Student: What is the target, and how does the starting design sit on it?

Tutor: The target is an Arm DNA-binding domain-containing protein from Neisseriales.

Target sequence: MPLTKLEVDKAKPKDDGKIAKIADGLGLSLWVMPNGAKYWRFKYRWAEKEKSLALGVYPEVSLKAARTKRDEARRILSSGTDPSLQRQNDKLARKMAEKKQL

Starting binder: MSKKKRRLLELFRRLLRKRLAEIGLGGNEAIFRAYEEMAEKMSEDELIDYLFNNLSEEEKEVEEAMEIMRGEEEED

Folding the sequences together gives this model.
């Protein structure tokens, strides 16, 4: 069942120190950390392994924005590219540019 | 540095090795060191956030980070 904004706002951490994981659908979940922080994760399969991709932190990334990011990751995945690897390549290019400017 | 931060940095190094290897840069020590220097300057909260948002690709990797955050007070 898709999440509502109210459900995201009211989501509570588990008492046992574990992550509370609440699904929206199509691989998107809200992860509520023991300290109350709320992260968006996209769960998918790649080369017969289950992987997850961080999509950001609620409320900085809204439910609507998280769904957009999930859909973008799904498009990348359907095109035959691992969205996690694409992100790592992008970060590397950024880090190389930072080193060059020193 | 705190025991918690030391354990988080150990996890950071291991996951970074994996991520760099996945893009063909597992042997590039200059790039590895640049990321390591960045992480060494982070607070524990910044480092856990970085691990969650940038390096973890599997649920077990996230769970390892959570065990470090939770288990420090009980096990060590």
């Amino acid at each position: 069942m898709p999440l509502t904004k109210l459900e995201v706002d009211k989501a509570k951490p588990k008492d046992d120190g574990k992550i509370a994981k609440i699904a929206d659908g199509l691989g998107l979940s809200l992860w509520v950390m023991p300290n109350g922080a709320k992260y968006w994760r996209f769960k998918y399969r790649w080369a017969e392994k289950e992987k997850s991709l961080a999509l950001g932190v609620y409320p900085e990334v809204s439910l609507k924005a998280a769904r957009t990011k999930r859909d973008e990751a799904r498009r990348i995945l359907s095109s035959g590219t691992d969205p996690s690897l694409q992100r790592q390549n992008d970060k590397l290019a950024r880090k190389m540019a930072e080193k060059k400017q020193l | 540095m705190s025991k918690k931060k030391r354990r988080l940095l150990e996890l950071f190094r291991r996951l970074l090795r994996k991520r760099l290897a996945e893009i063909g840069l597992g042997g590039n020590e200059a790039i590895f060191r640049a990321y390591e220097e960045m992480a060494e300057k982070m607070s524990e909260d910044e480092l856990i956030d970085y691990l969650f948002n940038n390096l973890s690709e599997e649920e077990k990797e996230v769970e390892e980070a959570m065990e470090i955050m939770r288990g420090e007070e009980e096990e060590d």

The binder is a helical minibinder of 76 residues. Its first two helices rest against a target helix around Leu92, while its third and fourth helices and their connecting loop cover the target's strands around Tyr39 and Arg41. Every structure and binding effect here is computed, not measured.

Student: Take N53D with E59L. Binder Asn53 touches target Tyr39, Ala54 and Arg87, and Glu59 forms a salt bridge with target Lys21.

Tutor: The mutant underperforms in silico, with no reliable pose. Leucine cannot pair with a lysine's charge, which may contribute.

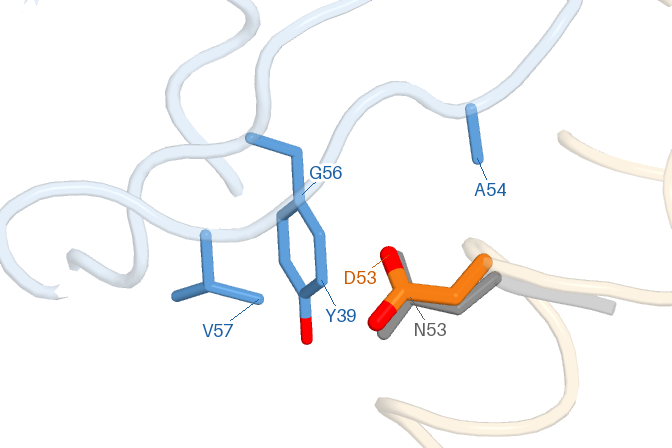
N53D near target Tyr39 and Ala54, with the old side chain gray, the new one orange and target residues blue. Throughout, dashed lines are the polar contacts of just the one model drawn; a bond that most other predictions lack is treated as absent in the text.

Student: S56W and E57D? In the binder's loop, Ser56 hydrogen-bonds to target Arg41. Glu57 pairs with target Lys51, touches Ser84 and bonds backbone to backbone with Ser52.

Tutor: The modelled interaction gets weaker, and the placement is uncertain. Tryptophan may be too bulky for this loop.

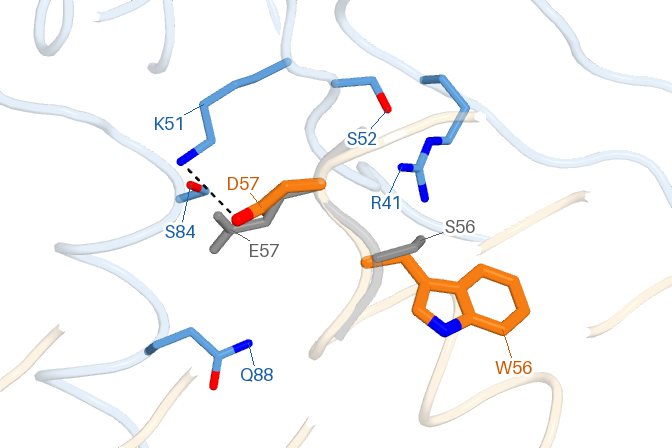
S56W and E57D near target Arg41 and Lys51.

Student: What about I23N, E57G and R70I? Besides Glu57, these replace Ile23, against target Asn89 and Leu92, and Arg70, against target Gly17.

Tutor: This underperforms in silico, without a dependable pose. Losing hydrophobic packing or loosening the loop could each explain it.

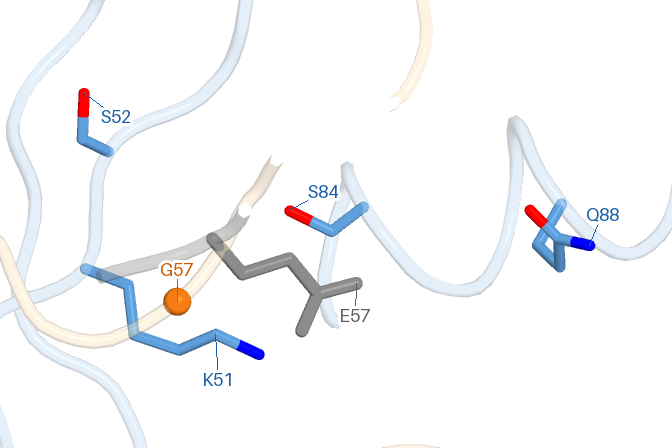
E57G near target Lys51 and Ser52.

Student: N54L, S56T and E57D? Alongside those loop positions, binder Asn54 hydrogen-bonds to target Gln88 and Lys91.

Tutor: The modelled interaction is about unchanged. Leu54 lies against both target residues, and the backbone bonds at all three positions survive, though the Lys51 salt bridge goes. Asp57 is tolerable here, which casts suspicion on the earlier tryptophan.

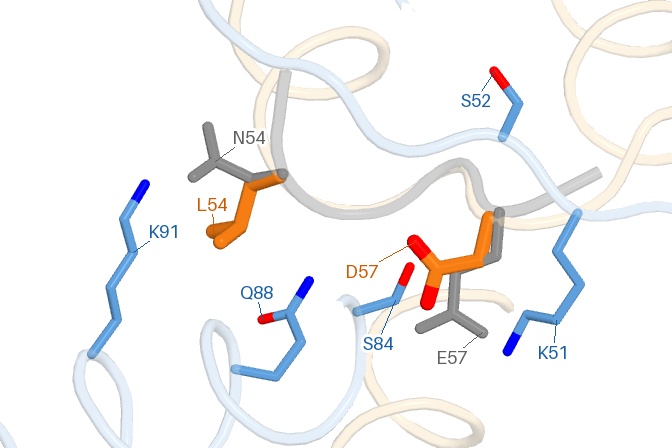
N54L and E57D near target Lys51, Gln88 and Lys91.

Student: D49S with E59I? Binder Asp49 hydrogen-bonds to target Tyr39, and Glu59 has its Lys21 partner.

Tutor: It underperforms in silico and finds no settled position. Again a hydrophobic residue replaces Glu59, hinting that the charge matters, though neither mutant isolates it.

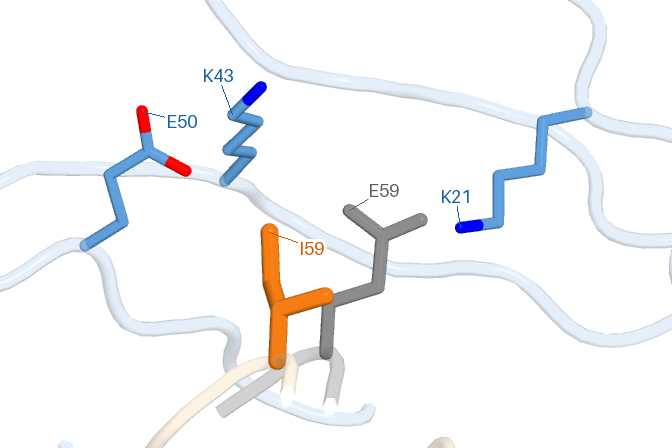
E59I near target Lys21 and Lys43.

Student: A34V and D49N? Binder Ala34 rests against target Lys99, and Asp49 against Tyr39.

Tutor: They perform much like the start in silico. Val34 only grazes the target, and binder Ile31 loses target Met96. Asn49 keeps the Tyr39 hydrogen bond, so that bond apparently needs no charge.

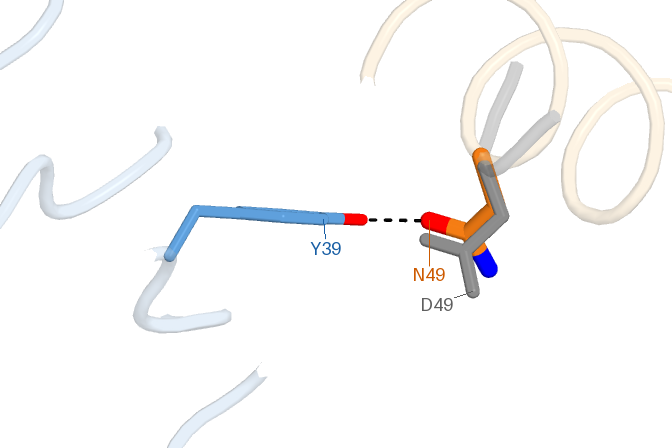
D49N beside target Tyr39.

Student: N54S and E57K, replacing the partners of target Lys91 and Lys51?

Tutor: The modelled interaction weakens, leaving no trustworthy pose. Lys57 would face another lysine, so repulsion is plausible.

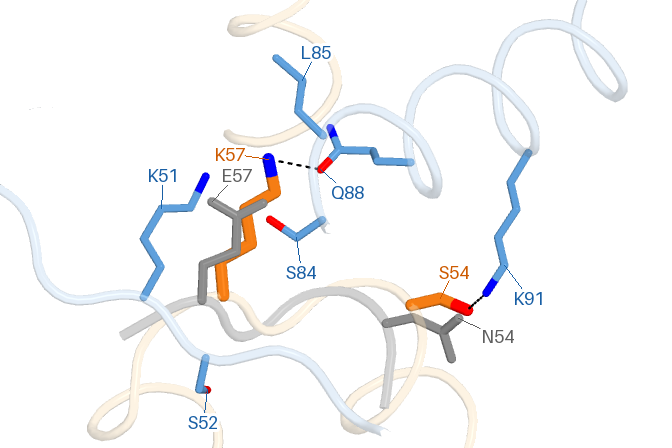
N54S and E57K near target Lys51 and Lys91.

Student: And E57K with A30H, where binder Ala30 just brushes target Lys99?

Tutor: This also underperforms in silico, its pose unresolved. The shared mutation strengthens the case against a positive charge at 57.

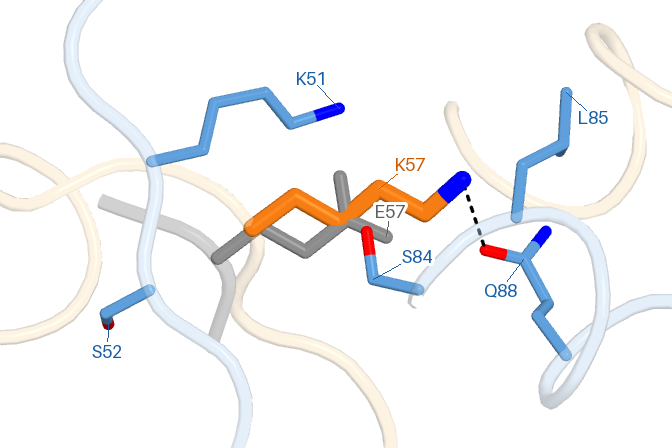
E57K near target Lys51 and Ser84.

Student: Y35R and E63L? Binder Tyr35 lies against target Lys95, while Glu63 has no steady contact.

Tutor: The modelled interaction gets far weaker, with no clear pose. Arginine would bring like charges together where a ring had packed, although Leu63 may share the blame.

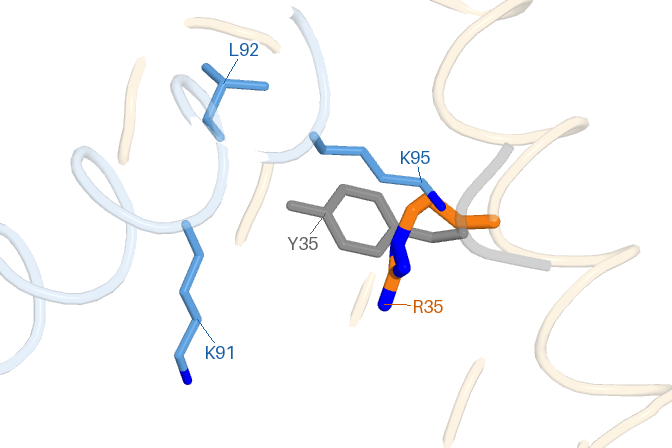
Y35R, laid onto the earlier design's pose, near target Leu92 and Lys95.

Student: I31L, A34E and E63Q? Binder Ile31 touches target Met96, Ala34 touches Lys99, and Glu63 is free.

Tutor: In silico, the mutant comes out about level. Glu34 forms salt bridges with target Lys95 and Lys99, Leu31 shifts to Lys95, and binder Arg19 loses target Gln88. Gains and losses may cancel.

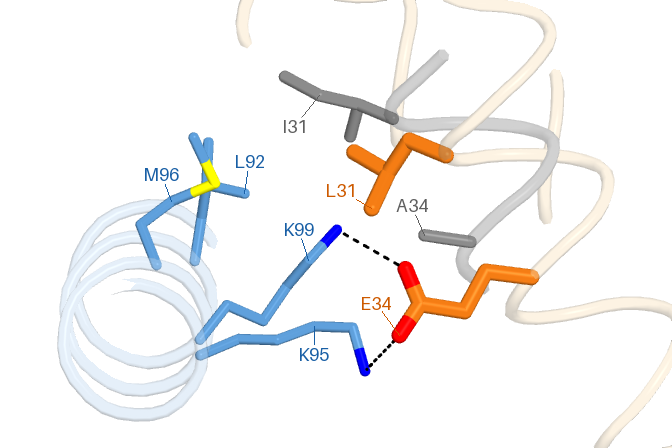
I31L and A34E near target Lys95, Met96 and Lys99.

Student: F52M and M66A? Binder Phe52 covers target Met33 and Tyr39, its backbone bonded to Arg41. Met66 touches target Ile19, Met33 and Pro34.

Tutor: This outperforms the start by a wide margin in silico and becomes the running best. Met52 keeps the phenylalanine's contacts, and Ala66 keeps Ile19 and Pro34. Binder Glu59 now reaches target Trp31, Glu63 pairs with Lys21, and Met69 meets Met33. Less bulk may let the fourth helix settle, but the credit belongs to the pair.

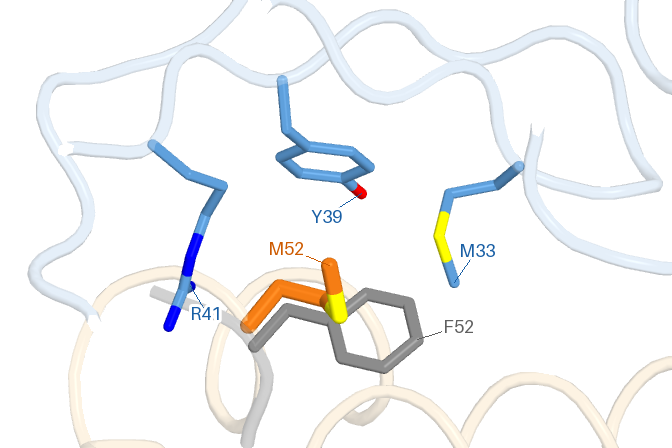
F52M near target Met33, Tyr39 and Arg41.

Student: From there, I48M, L55S and A66M? Binder Ile48 and Leu55 skim target Tyr39 and Gln88 respectively, and Ala66 sits on Ile19 and Pro34.

Tutor: The modelled interaction becomes much weaker, and no pose is convincing. That fits a preference for a small residue at 66, without proving it.

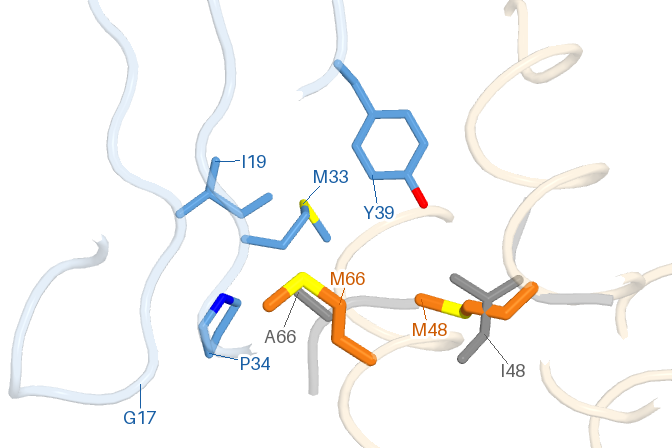
I48M and A66M near target Ile19, Pro34 and Tyr39.

Student: I48L and E67K? Ile48 has that light Tyr39 contact, and binder Glu67 has nothing steady.

Tutor: The mutant outperforms the running best in silico and replaces it. Leu48 brushes target Met33, Asn35 and Tyr39, while Lys67 stays free. Binder Glu59 gains packing against target Lys21, but other packing disappears, so the contacts don't explain the gain.

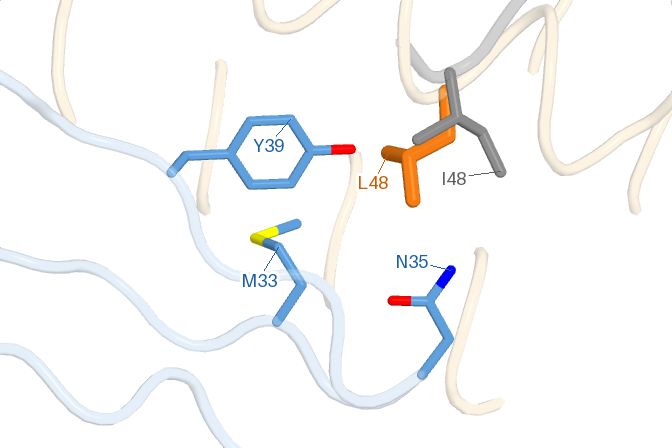
I48L near target Met33, Asn35 and Tyr39.

Student: D45V and M52R? Binder Asp45 hydrogen-bonds to target Asn35, and Met52 lies on Met33 and Tyr39.

Tutor: It underperforms badly in silico, with no credible pose. Valine's side chain cannot hydrogen-bond, and arginine would put charge on a hydrophobic patch beside target Arg41. Either could be costly.

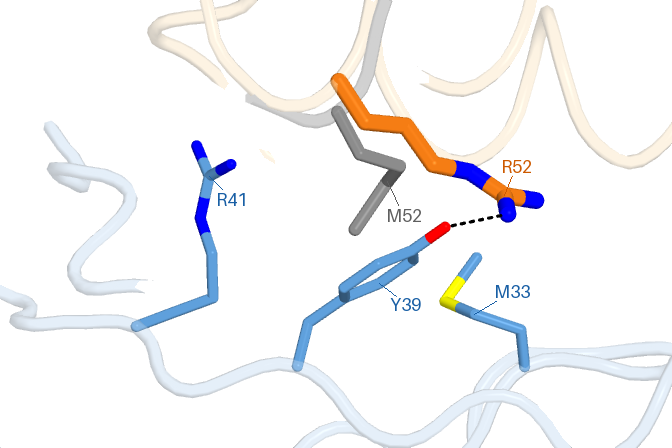
M52R near target Met33, Tyr39 and Arg41.

Student: R19H, L25N and L48A? Binder Arg19 touches target Gln88, Leu25 touches Leu92, and Leu48 skims the Tyr39 region.

Tutor: The modelled interaction is far weaker and the placement doubtful. Removing both leucines could cost interface packing or the binder's own stability.

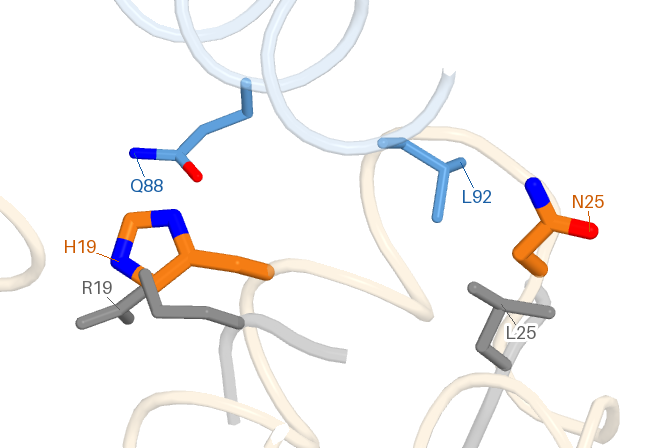
R19H and L25N near target Gln88 and Leu92.

Student: L51I and N53Q? Binder Leu51 has no steady contact, and Asn53 now only grazes target residues including Tyr39, Gly56 and Val57.

Tutor: The modelled interaction gets stronger, giving a new running best. Gln53 packs against target Tyr39 and Val57, probably through its longer reach. Ile51 stays off the target but could help indirectly.

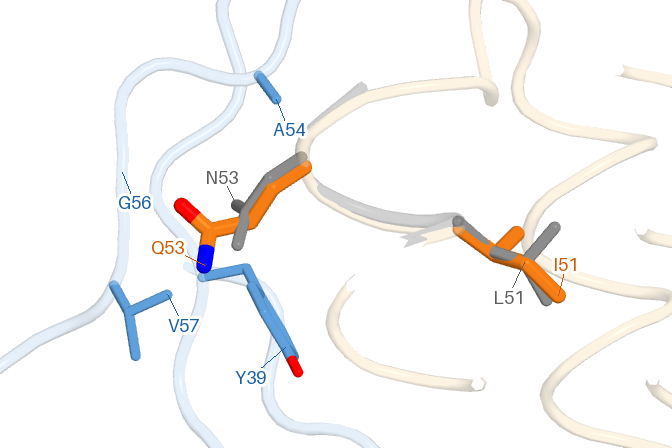
L51I and N53Q near target Tyr39, Gly56 and Val57.

Student: E57V and K60E? Glu57 still holds target Lys51, Ser52 and Ser84, while binder Lys60 has no lasting partner.

Tutor: This underperforms in silico. Val57 makes a backbone bond to target Arg41 in place of those contacts, and Glu60 finds no partner. Packing shifts elsewhere too, with binder Leu25 and Tyr35 losing target Leu92 and Lys95. The glutamate may help keep the binder aligned.

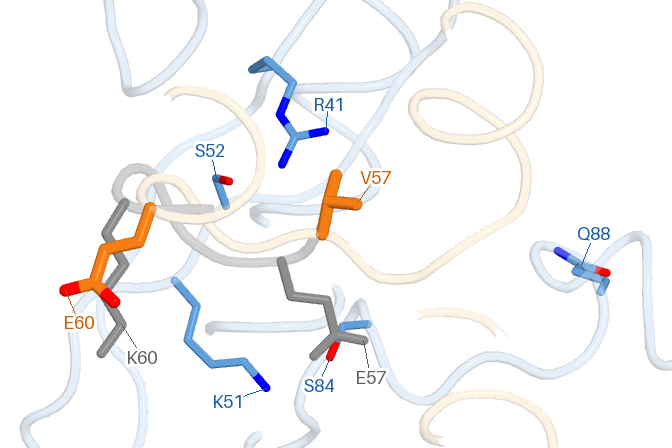
E57V and K60E near target Arg41, Lys51 and Ser52.

Student: V62G, R70K and E74D? Binder Val62 touches target Ile19, Trp31 and Met33, Arg70 touches Gly17, Lys18 and Pro34, and Glu74 is free.

Tutor: Together they outperform the running best in silico and are carried forward. Gly62 barely meets the target, Lys70 keeps Gly17 and Pro34, and Asp74 stays free. Binder Met52 gains target Trp31, while Gln53 trades Tyr39 for a hydrogen bond to Gly56's backbone. Removing the valine may make room for Met52.

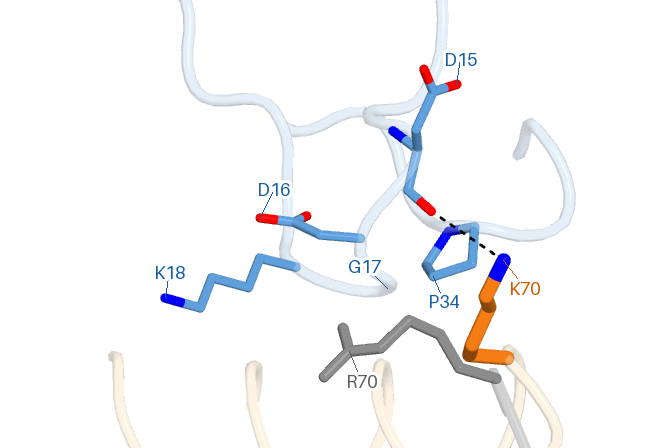
R70K near target Gly17, Lys18 and Pro34.

Student: E22L, E63M and M69F? Binder Glu22 brushes target Leu85, Glu63 pairs with Lys21 and bonds to Ile19's backbone, and Met69 touches Asn35.

Tutor: The modelled interaction gets much weaker. Leu22 has no steady contact, Phe69 keeps Asn35, and Met63 only skims Ile19 and Lys21. Binder Gln53 and Tyr35 also lose target Gly56 and Lys95. Losing Glu63's polar bonds is a likely contributor.

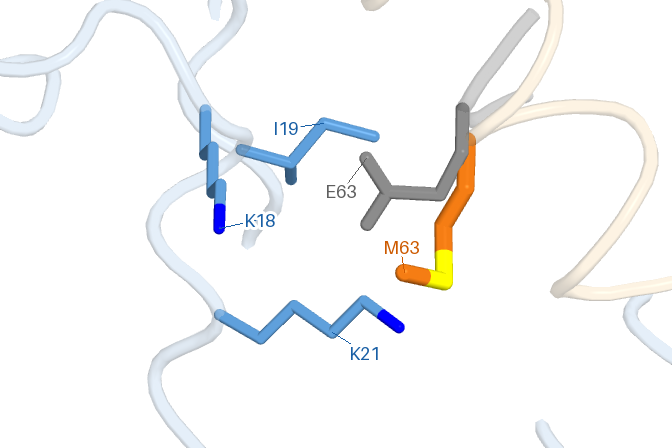
E63M near target Ile19 and Lys21.

Student: Which design is best overall?

Tutor: The one carrying I48L, L51I, F52M, N53Q, V62G, M66A, E67K, R70K and E74D. It far outperforms the start in silico, with a confidently predicted interface.

Final binder: MSKKKRRLLELFRRLLRKRLAEIGLGGNEAIFRAYEEMAEKMSEDELLDYIMQNLSEEEKEGEEAAKIMKGEEDED

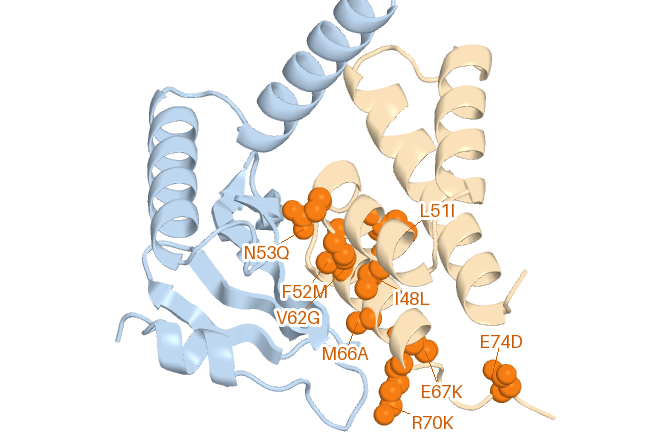
The final complex, target pale blue and binder pale orange, with side chains that differ from the start as orange spheres.

Student: So what does this target want from a binder?

Tutor: Since the mutations come in groups, each preference is an inference. The predictions favor a flexible hydrophobic residue, Met52, on target Trp31, Met33 and Tyr39, with small residues nearby at binder positions 62 and 66. They favor glutamates at 57, 59 and 63, facing target Lys51, Lys43 and Lys21.

Hydrogen bonds come from binder Asp45 to target Asn35, Asp49 to Tyr39, Gln53 to Gly56, Asn54 to Lys91 and Ser56 to Arg41, though 49, 54 and 56 tolerate some change. Binder Ile23, Leu25 and Tyr35 supply packing against target Leu92 and Lys95.

The predictions argue against positive charge at binder positions 35, 52 and 57, bulk at 56 and 66, polar replacements at 23 and 25, and hydrophobic replacements for those glutamates.